# Designing a minibinder against a Bacillales AAA+ ATPase domain-containing protein

Target, an AAA+ ATPase domain-containing protein from Bacillales: MNSTFFLLSGKPRIGKSTLIKQIIHEIGVDRCGGFYTEEVTNFDDRIGFRCVSMDGESVDIANVESCSATRVGRYGVNVEEFDLFAKDILQGALRTKDIIVIDEIGYMQMFSHSFKKNVQDIFSGNKVVLGTIPLNRHPEMNIINNLKEANIITVDELSRDKIAEWLVREVLNVID

Starting minibinder: NISKESLFEILNHLYALMDLGELSYEEAEAIVKEKGYDSVDDIDDDDIDEIFDAFDEFVEEENQ

A model of the two together, with the target as the first chain:
């Protein structure tokens, strides 16, 4: 294994974000930059998605109550707000951290020009990337499809704990 | 003819809807055919916004 890029692939709600949080906790939050994504719920109803940085800053990337003109089904996608968040968080991580967390390199995030540009810049380097990607990817997702070397790990219910242990060791072996 | 930028936008939108369970690929193809195209790849750049609106209207009407 020669690449420092570790990308978790899997179906929605298979637990990719939970797994990312476990790995960050084991490695140490202070060593990581970037962000992860959480569902926003009202009771059992998913009403949106929130991106949370390692420093606790957050943005609702999408919400049913958003007035954004950019929509995906019932969700308004807060592209301008996420664009500013992604620019600040990813540029900061690239400058100051050895490990960059990107959960998710996904469809809603890809509406942001700053997100796409900064992810391309990160993949042009050699820092450790701990990211998540959709299981089904369309042909024009060139940020992912054109990566020559990346460790793509498919997550399922049976393998989650073993993947976490393995990834923590692999990441620490690169940075220590 | 569709530009690469427009193809990215419509595919990204479509796959986001499918990932949320809001629209099937078969439903998307039916909408595209109703607008006069054989497939997503055949959509003219000038019609991209109309197709986006049609996807979103279908999804909104199905949800209420």
């Amino acid at each position: 294994m020669n690449s420092t890029f570790f990308l978790l692939s899997g179906k929605p709600r298979i637990g990719k974000s939970t797994l990312i949080k476990q790995i960050i906790h084991e490695i140490g939050v202070d060593r990581c930059g970037g962000f992860y994504t959480e569902e926003v719920t009202n009771f059992d109803d998913r009403i949106g998605f929130r991106c949370v940085s390692m420093d606790g800053e957050s943005v609702d990337i999408a919400n049913v109550e958003s007035c954004s003109a950019t929509r995906v089904g019932r969700y308004g996608v807060n592209v301008e707000e996420f664009d500013l968040f992604a620019k600040d968080i990813l540029q900061g991580a690239l400058r100051t951290k050895d490990i960059i967390v990107i959960d998710e390199i996904g469809y809603m995030q890809m509406f942001s020009h700053s997100f796409k540009k900064n992810v391309q810049d990160i993949f042009s380097g050699n820092k450790v990337v701990l990211g998540t990607i959709p299981l089904n990817r369309h042909p024009e997702m060139n940020i992912i499809n054109n990566l020559k070397e990346a460790n793509i790990i498919t997550v399922d219910e049976l393998s989650r704990d073993k993947i976490a242990e393995w990834l923590v060791r692999e990441v620490l072996n690169v940075i220590d | 003819n569709i530009s690469k930028e427009s193809l990215f936008e419509i595919l990204n939108h479509l796959y986001a809807l499918m990932d949320l369970g809001e629209l099937s690929y078969e439903e998307a193809e039916a909408i595209v055919k109703e607008k006069g195209y054989d497939s997503v790849d055949d959509i003219d750049d000038d019609d991209i916004d109309e197709i986006f609106d049609a996807f979103d209207e279908f999804v909104e009407e199905e949800n209420q």

All structures and effects on binding described here come from computational prediction, not from laboratory measurement.

## Trial 1: A16S and L20Q

The binder's A16S/L20Q variant is predicted to lose affinity for the target. Both positions lie on helix 1, where A16 rests against target V72 and Y107, and L20 against target F49, V72 and Y75. S16 only grazes the target. Q20 loses target V72, though its backbone gains a hydrogen bond to target R46. Polar side chains probably suit this hydrophobic patch poorly. The starting design remains the parent, the best design so far.

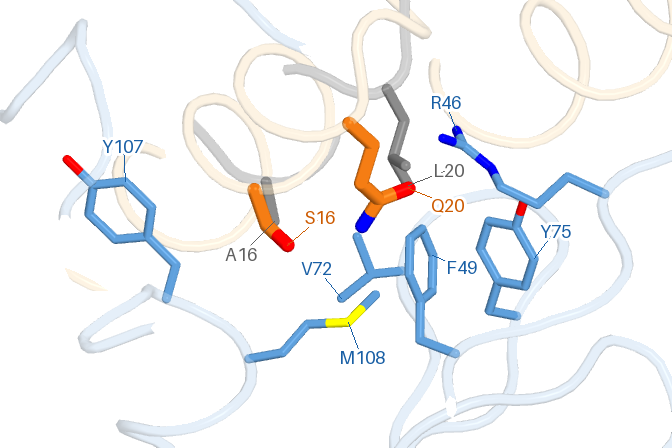
L20Q and A16S near target F49, V72, Y75 and Y107, with old side chains gray, new ones orange and target residues blue. In every panel, a dashed line is a polar contact in that particular model; the discussion ignores those that don't recur across predictions.

## Trial 2: L17N and D56S

Relative to the parent, L17N with D56S seems to strongly disfavor complex formation, and the model cannot place the variant reliably. In the parent, L17 on helix 1 lies against target V72, while D56 on helix 3 makes no lasting contact. Replacing a hydrophobic partner for valine with an amide is a plausible cause, though the substitutions are not tested separately. Neither is kept.

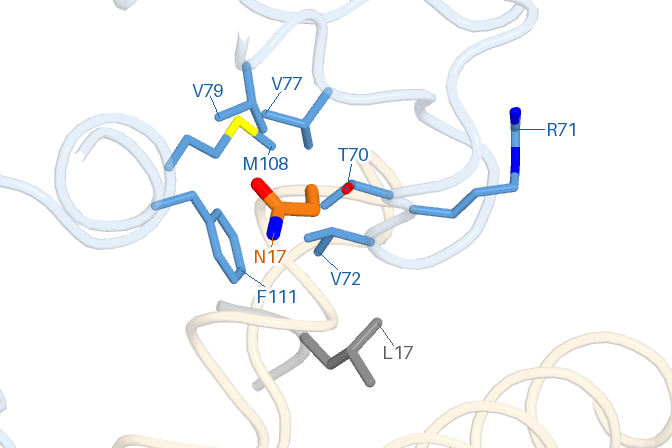
L17N near target R71 and V72, with the variant superimposed on the parent's pose.

## Trial 3: N12Q and D19P

For the N12Q/D19P variant, predicted binding is far weaker than the parent's, with no dependable docked structure. Binder N12 hydrogen bonds to target H138 and the backbone of target Y107, while D19 sits against target P12 and Y107. Proline lacks the amide hydrogen that a helix needs, so D19P may distort helix 1. The pair is dropped.

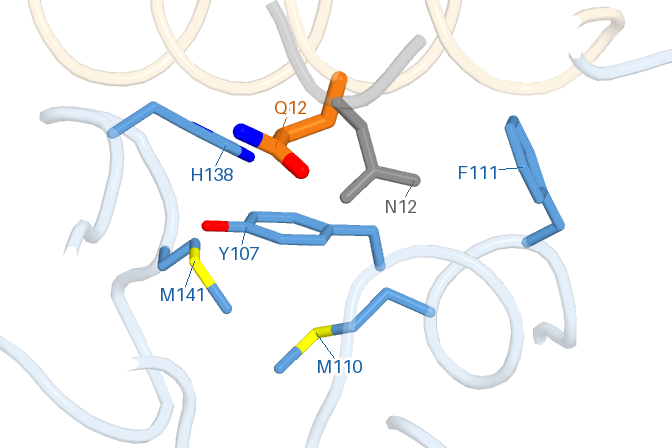
N12Q near target Y107 and H138, with the variant superimposed on the parent's pose.

## Trial 4: N12I and A16D

If N12I and A16D go in, the parent is expected to remain the better binder. I12 touches target Y107, H138 and M141, but its side chain cannot make asparagine's hydrogen bonds. D16 gains a hydrogen bond to the backbone of target M108, yet brings a charge into hydrophobic surroundings. Either cost could outweigh the new contacts, which include salt bridges from binder E22 to target R46 and R74.

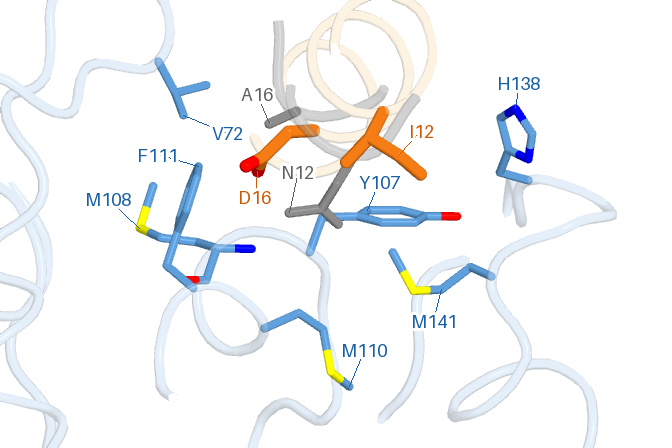
N12I and A16D among target V72, Y107, M108, H138 and M141.

## Trial 5: L11N and L20E

The L11N/L20E variant is predicted to lose much of the parent's affinity, and its position on the target becomes uncertain. Binder L11 normally meets target H138, P139 and E140, and L20 covers the patch around target F49 farther along the interface. Making both leucines polar probably removes hydrophobic support at both places. The parent stands.

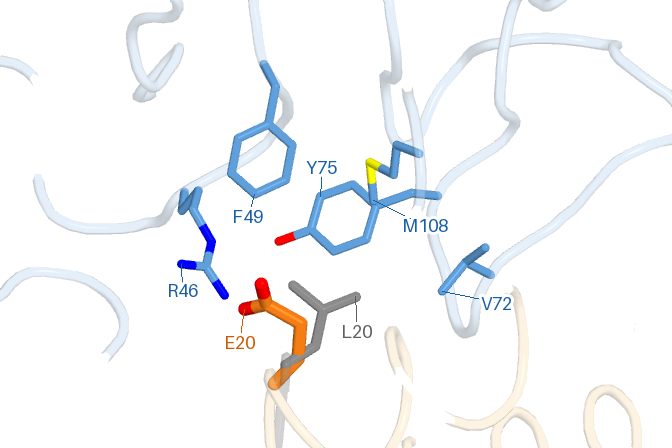
L20E near target F49, V72 and Y75, with the variant superimposed on the parent's pose.

## Trial 6: F8Y, N12Q and L20I

Relative to the parent, F8Y, N12Q and L20I together seem to favor complex formation in the model. Binder position 8 moves from target M110, H138 and E140 to M141, which L11 now also reaches. Q12 keeps the hydrogen bond to the backbone of target Y107 and trades H138 for F111 and M141. I20 retains target F49 and Y75, exchanges V72 for M108, and hydrogen bonds through its backbone to R46. Binder E22 also pairs with target R46.

No single substitution can take the credit, and all three enter the new parent. Since glutamine is accommodated here, proline becomes the likelier culprit in trial 3.

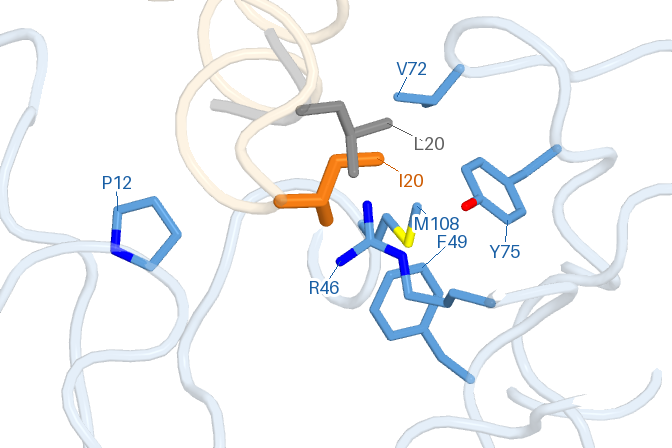
L20I among target R46, F49, V72, Y75 and M108.

## Trial 7: L11M, Y15R and A16H

With L11M, Y15R and A16H, computed binding is far weaker than the parent's, and no reliable complex emerges. In the parent, binder Y15 spreads across target Y107, N136, R137, H138 and M141, with L11 and A16 on the same face of the helix. Arginine would replace that ring with a positive charge near target R137, and histidine would bring a polar ring beside target V72. Any of the three could be responsible, and none is kept.

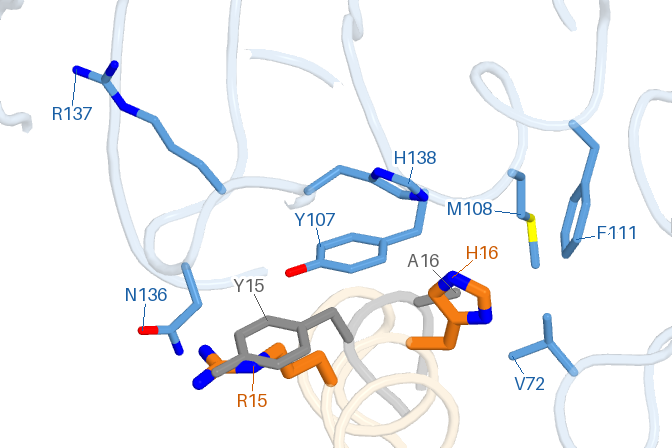
Y15R and A16H near target V72, Y107, N136, R137 and H138.

## Trial 8: L11F and D41Q

If L11F and D41Q are introduced, the variant is expected to roughly match the parent as a binder. F11 meets target H138 and M141 just as leucine does, suggesting that a ring fits but adds little. In a binder loop, D41 only brushes target H138, and Q41 makes no lasting contact. The parent is retained.

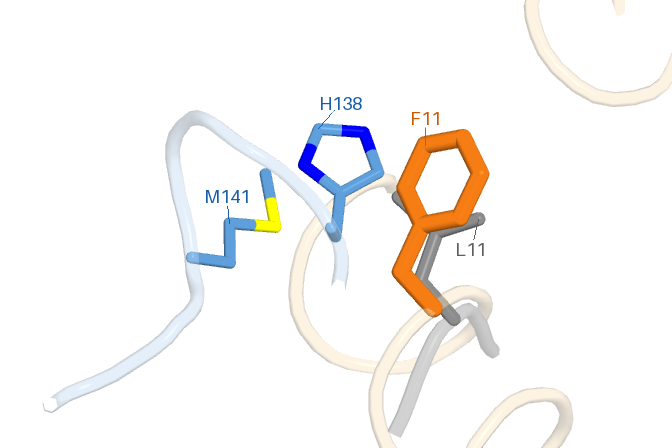
L11F beside target H138 and M141.

## Trial 9: Y8F, Y15W and E22R

The Y8F/Y15W/E22R variant is predicted to suffer a large loss of affinity. W15 reaches the same target residues as tyrosine, but F8 only skims target E140 and M141, and binder L11 loses target H138. The clearest chemical change is in the loop after helix 1: the salt bridge from E22 to target R46 disappears, and R22 sits near the like-charged target R74. Repulsion probably contributes, although the other substitutions may too. All are discarded.

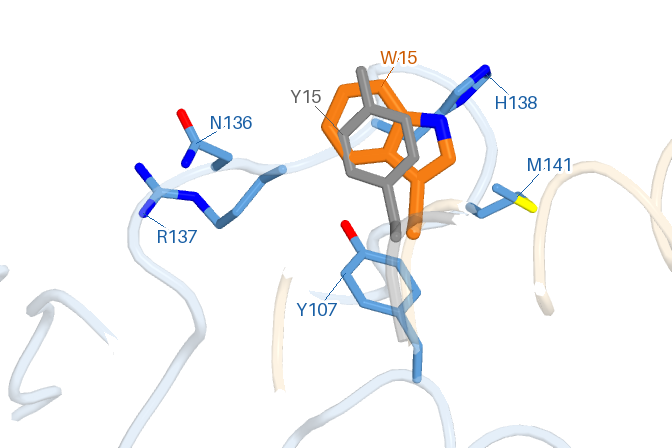
Y15W against target Y107, N136, R137, H138 and M141.

## Trial 10: A16I and L23M

Relative to the parent, A16I with L23M seems to promote complex formation in the prediction. I16 keeps alanine's contacts with target V72 and Y107 and extends to M108 and F111. It plausibly fills hydrophobic space that the more polar serine, aspartate and histidine suit less well. Loop position 23 has no steady contact before or after, so A16I is the likelier contributor, though it is not isolated.

Nearby, binder H13 exchanges its hydrogen bond to the backbone of target R71 for contact with V72, and binder D56 gains a hydrogen bond to the backbone of target G73. Both substitutions carry forward.

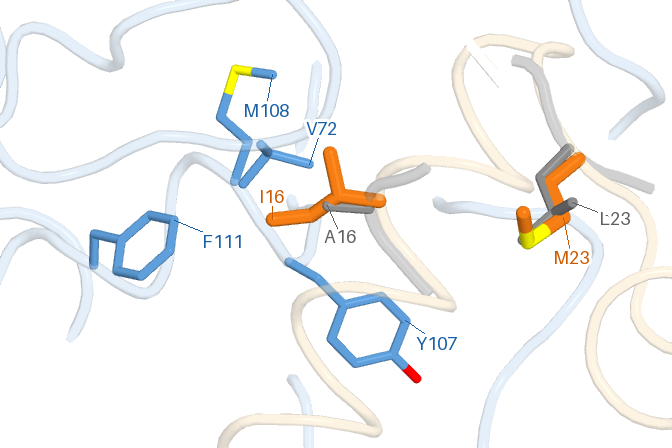
A16I and L23M, shown with target V72, Y107, M108 and F111.

## Trial 11: M18L and V59Y

For M18L with V59Y, modelled binding falls far below the parent's, and the variant has no trustworthy placement. Binder M18 on helix 1 touches target N136, while V59 on helix 3 just reaches target G73. A bulky tyrosine might crowd that target loop, or branched leucine might fit less well than flexible methionine. Neither is adopted.

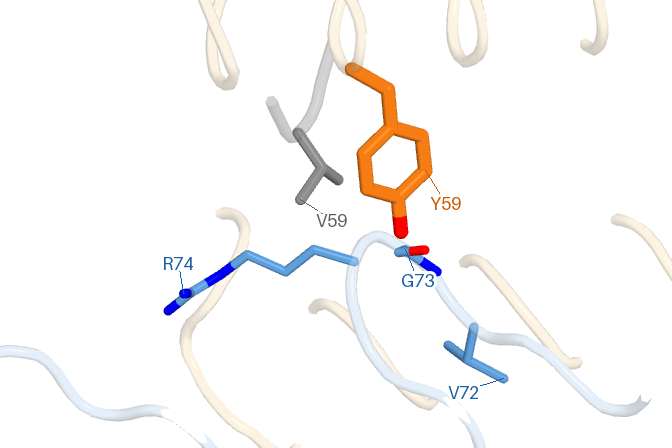
V59Y near target V72, G73 and R74.

## Trial 12: L17M and E60D

If L17M and E60D are made, the parent is expected to be by far the better binder. M17 keeps target V72 and adds G73, while binder D56 loses its hold on G73, including the hydrogen bond. On helix 3, shortening E60 removes a faint contact with target R74. Methionine may disturb how the two helices meet this loop, but these modest contact changes do not fully explain so large a drop.

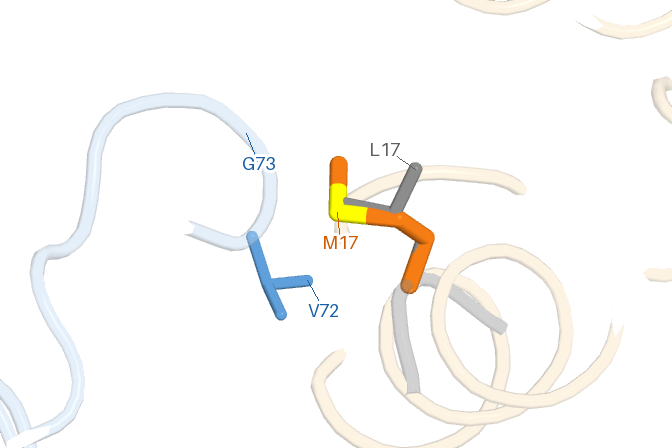
L17M beside target V72 and G73.

## Trial 13: H13L and E60D

The H13L/E60D variant is predicted to lose a great deal of affinity, and the model finds no convincing arrangement for the complex. Binder H13 lies against target V72, which would seem a reasonable neighbor for leucine, so the contacts offer no clear explanation. E60D is shared with trial 12 and could contribute to both results, but it is never tested alone. The parent is unchanged.

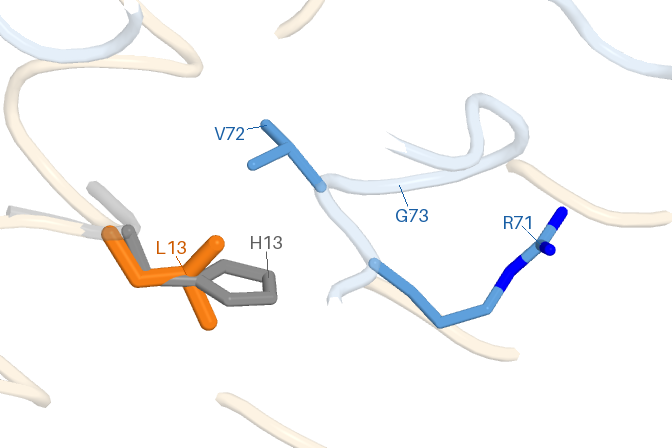
H13L near target R71, V72 and G73.

## Trial 14: I43V and N63R

Relative to the parent, I43V with N63R seems to favor the modelled complex. Neither original residue has a steady target contact, and V43, in a loop, still has none. R63 reaches from the end of helix 3 to form a salt bridge with target D45 and lie alongside target R74. The new charge pair probably outweighs the repulsion between the arginines, though an indirect effect of V43 remains possible. Both join the parent.

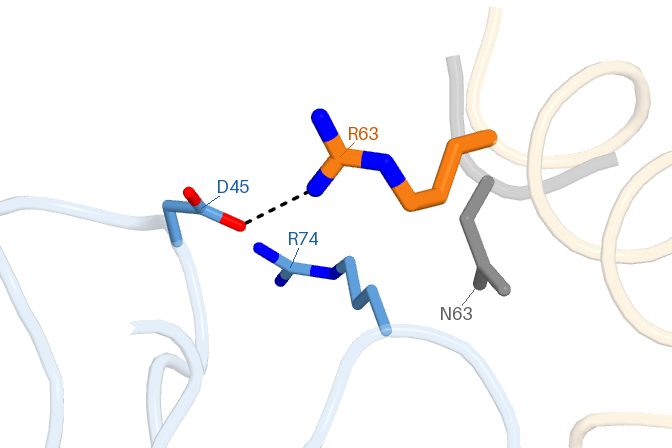
N63R with target D45 and R74.

## Trial 15: E22D and A28G

With E22D and A28G, predicted binding is stronger than the parent's. D22 preserves the salt bridge to target R46 but gives up glutamate's hydrogen bond to target Y75. Position 28, on helix 2, has no steady target contact in either form. The contacts do not explain the gain, although a shorter acid might form the salt bridge with less loss of flexibility. This variant becomes the parent.

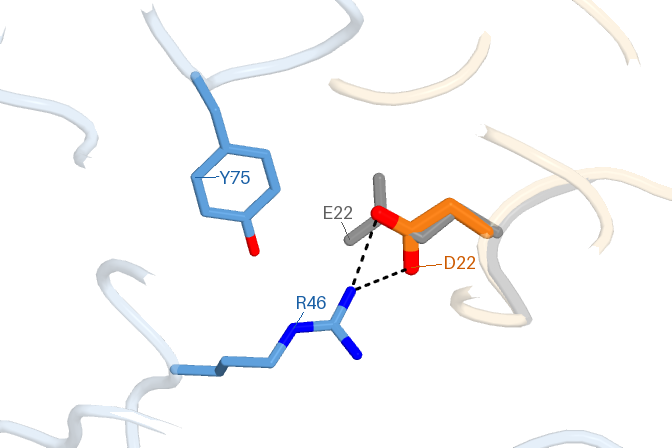
E22D near target R46 and Y75.

## Trial 16: Y15A and R63E

If Y15A and R63E go ahead, the parent is expected to outperform the variant. A15 still touches target Y107 and M141 but loses N136, R137 and H138, and binder M18 also loses target N136. E63 swaps the salt bridge with target D45 for one with R74. Because a charge pair survives there, the missing tyrosine ring is the more likely cause. Neither substitution is kept.

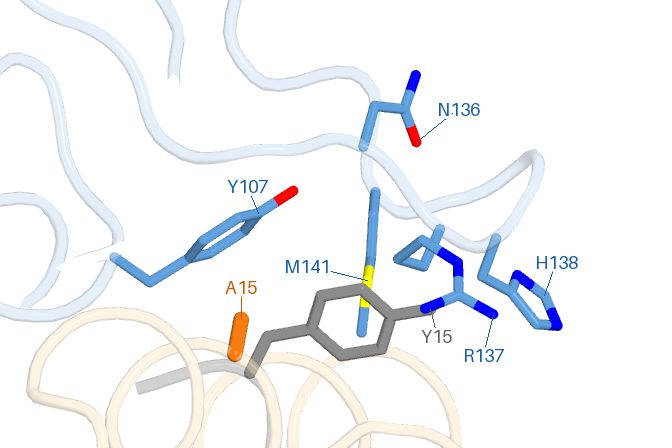
Y15A with target Y107, N136, R137, H138 and M141.

## Trial 17: I20M and D56Q

The I20M/D56Q variant is predicted to keep about the parent's affinity. M20 preserves isoleucine's contacts with target R46, F49 and Y75 and adds M108, consistent with a site that accepts different hydrophobic shapes. Q56 stays against target G73 without the hydrogen bond, and binder V59 gains contact with target R74. These changes may be minor or may cancel, and the parent stays.

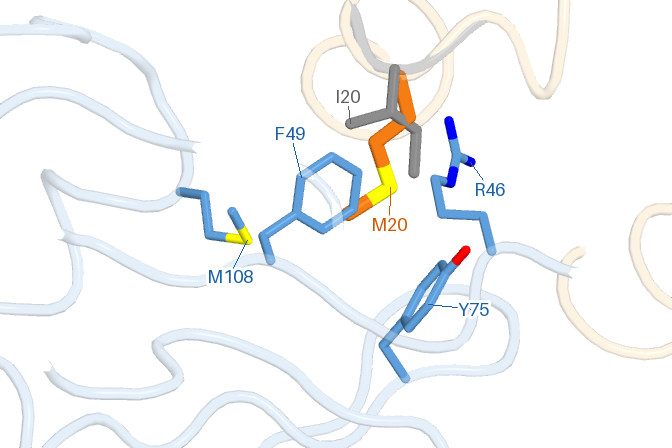
I20M among target R46, F49, Y75 and M108.

## Trial 18: L17V and D56N

Relative to the parent, L17V with D56N seems to strongly disfavor complex formation in the model. The shorter V17 only grazes target V72 and G73, whereas N56 keeps both the contact and the backbone hydrogen bond with target G73. Together with the tolerance for Q56, this points toward the loss of leucine. All variants replacing L17 fare much worse, although each carries a second substitution. This pair is not kept.

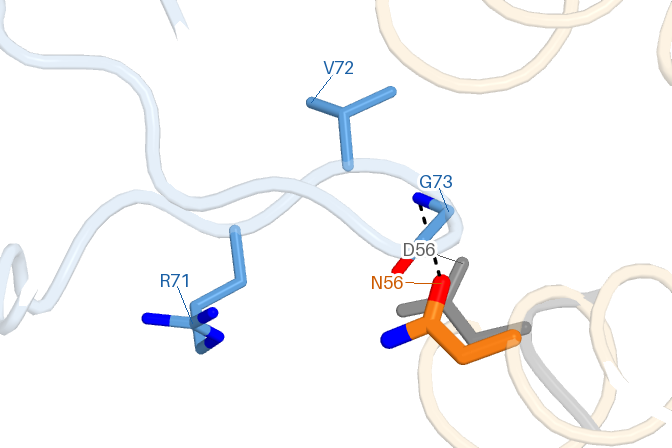
D56N near target R71, V72 and G73.

## The final design

The best design is the one from trial 15, carrying F8Y, N12Q, A16I, L20I, E22D, L23M, A28G, I43V and N63R. It is predicted to bind far better than the starting design, and its interface is modelled with confidence.

Final sequence: NISKESLYEILQHLYILMDIGDMSYEEGEAIVKEKGYDSVDDVDDDDIDEIFDAFDEFVEEERQ

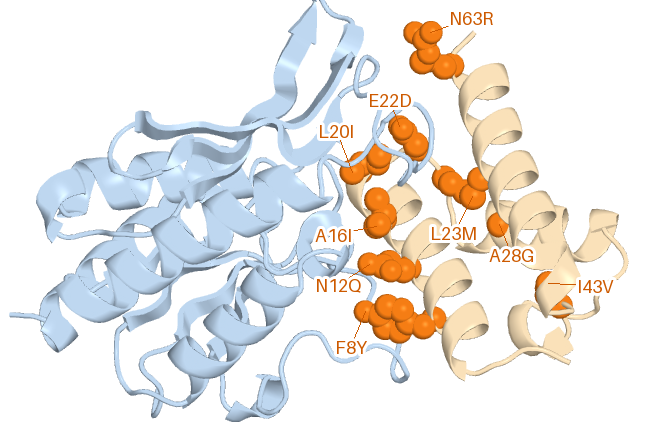
The final complex, with the target pale blue, the binder pale orange and side chains that differ from the start as orange spheres.

## What this target wants from a binder

The predictions favor an interface carried mainly by helix 1, with a hydrophobic center. Isoleucine at binder position 16 fills the space among target V72, Y107, M108 and F111, leucine at 17 covers target V72, and isoleucine or methionine at 20 meets target F49 and Y75. Toward target H138 and M141, the favored designs have tyrosine at 8 and 15, and leucine or phenylalanine at 11. An amide at 12, glutamine in the best design, hydrogen bonds to the backbone of target Y107.

At the edges, the predictions favor an acid at binder position 22 for target R46 and arginine at 63 for target D45. Binder D56 meets the backbone of target G73, though that hydrogen bond appears dispensable.

Because substitutions always come in groups, the warnings are inferences. The predictions argue against polar or charged residues at binder positions 11, 16 and 20, proline in helix 1, a positive charge at 22, and replacing Y15 or L17. They also favor leaving binder H13, M18, V59 and E60 alone, since even conservative-looking changes among these appear in variants with large predicted losses.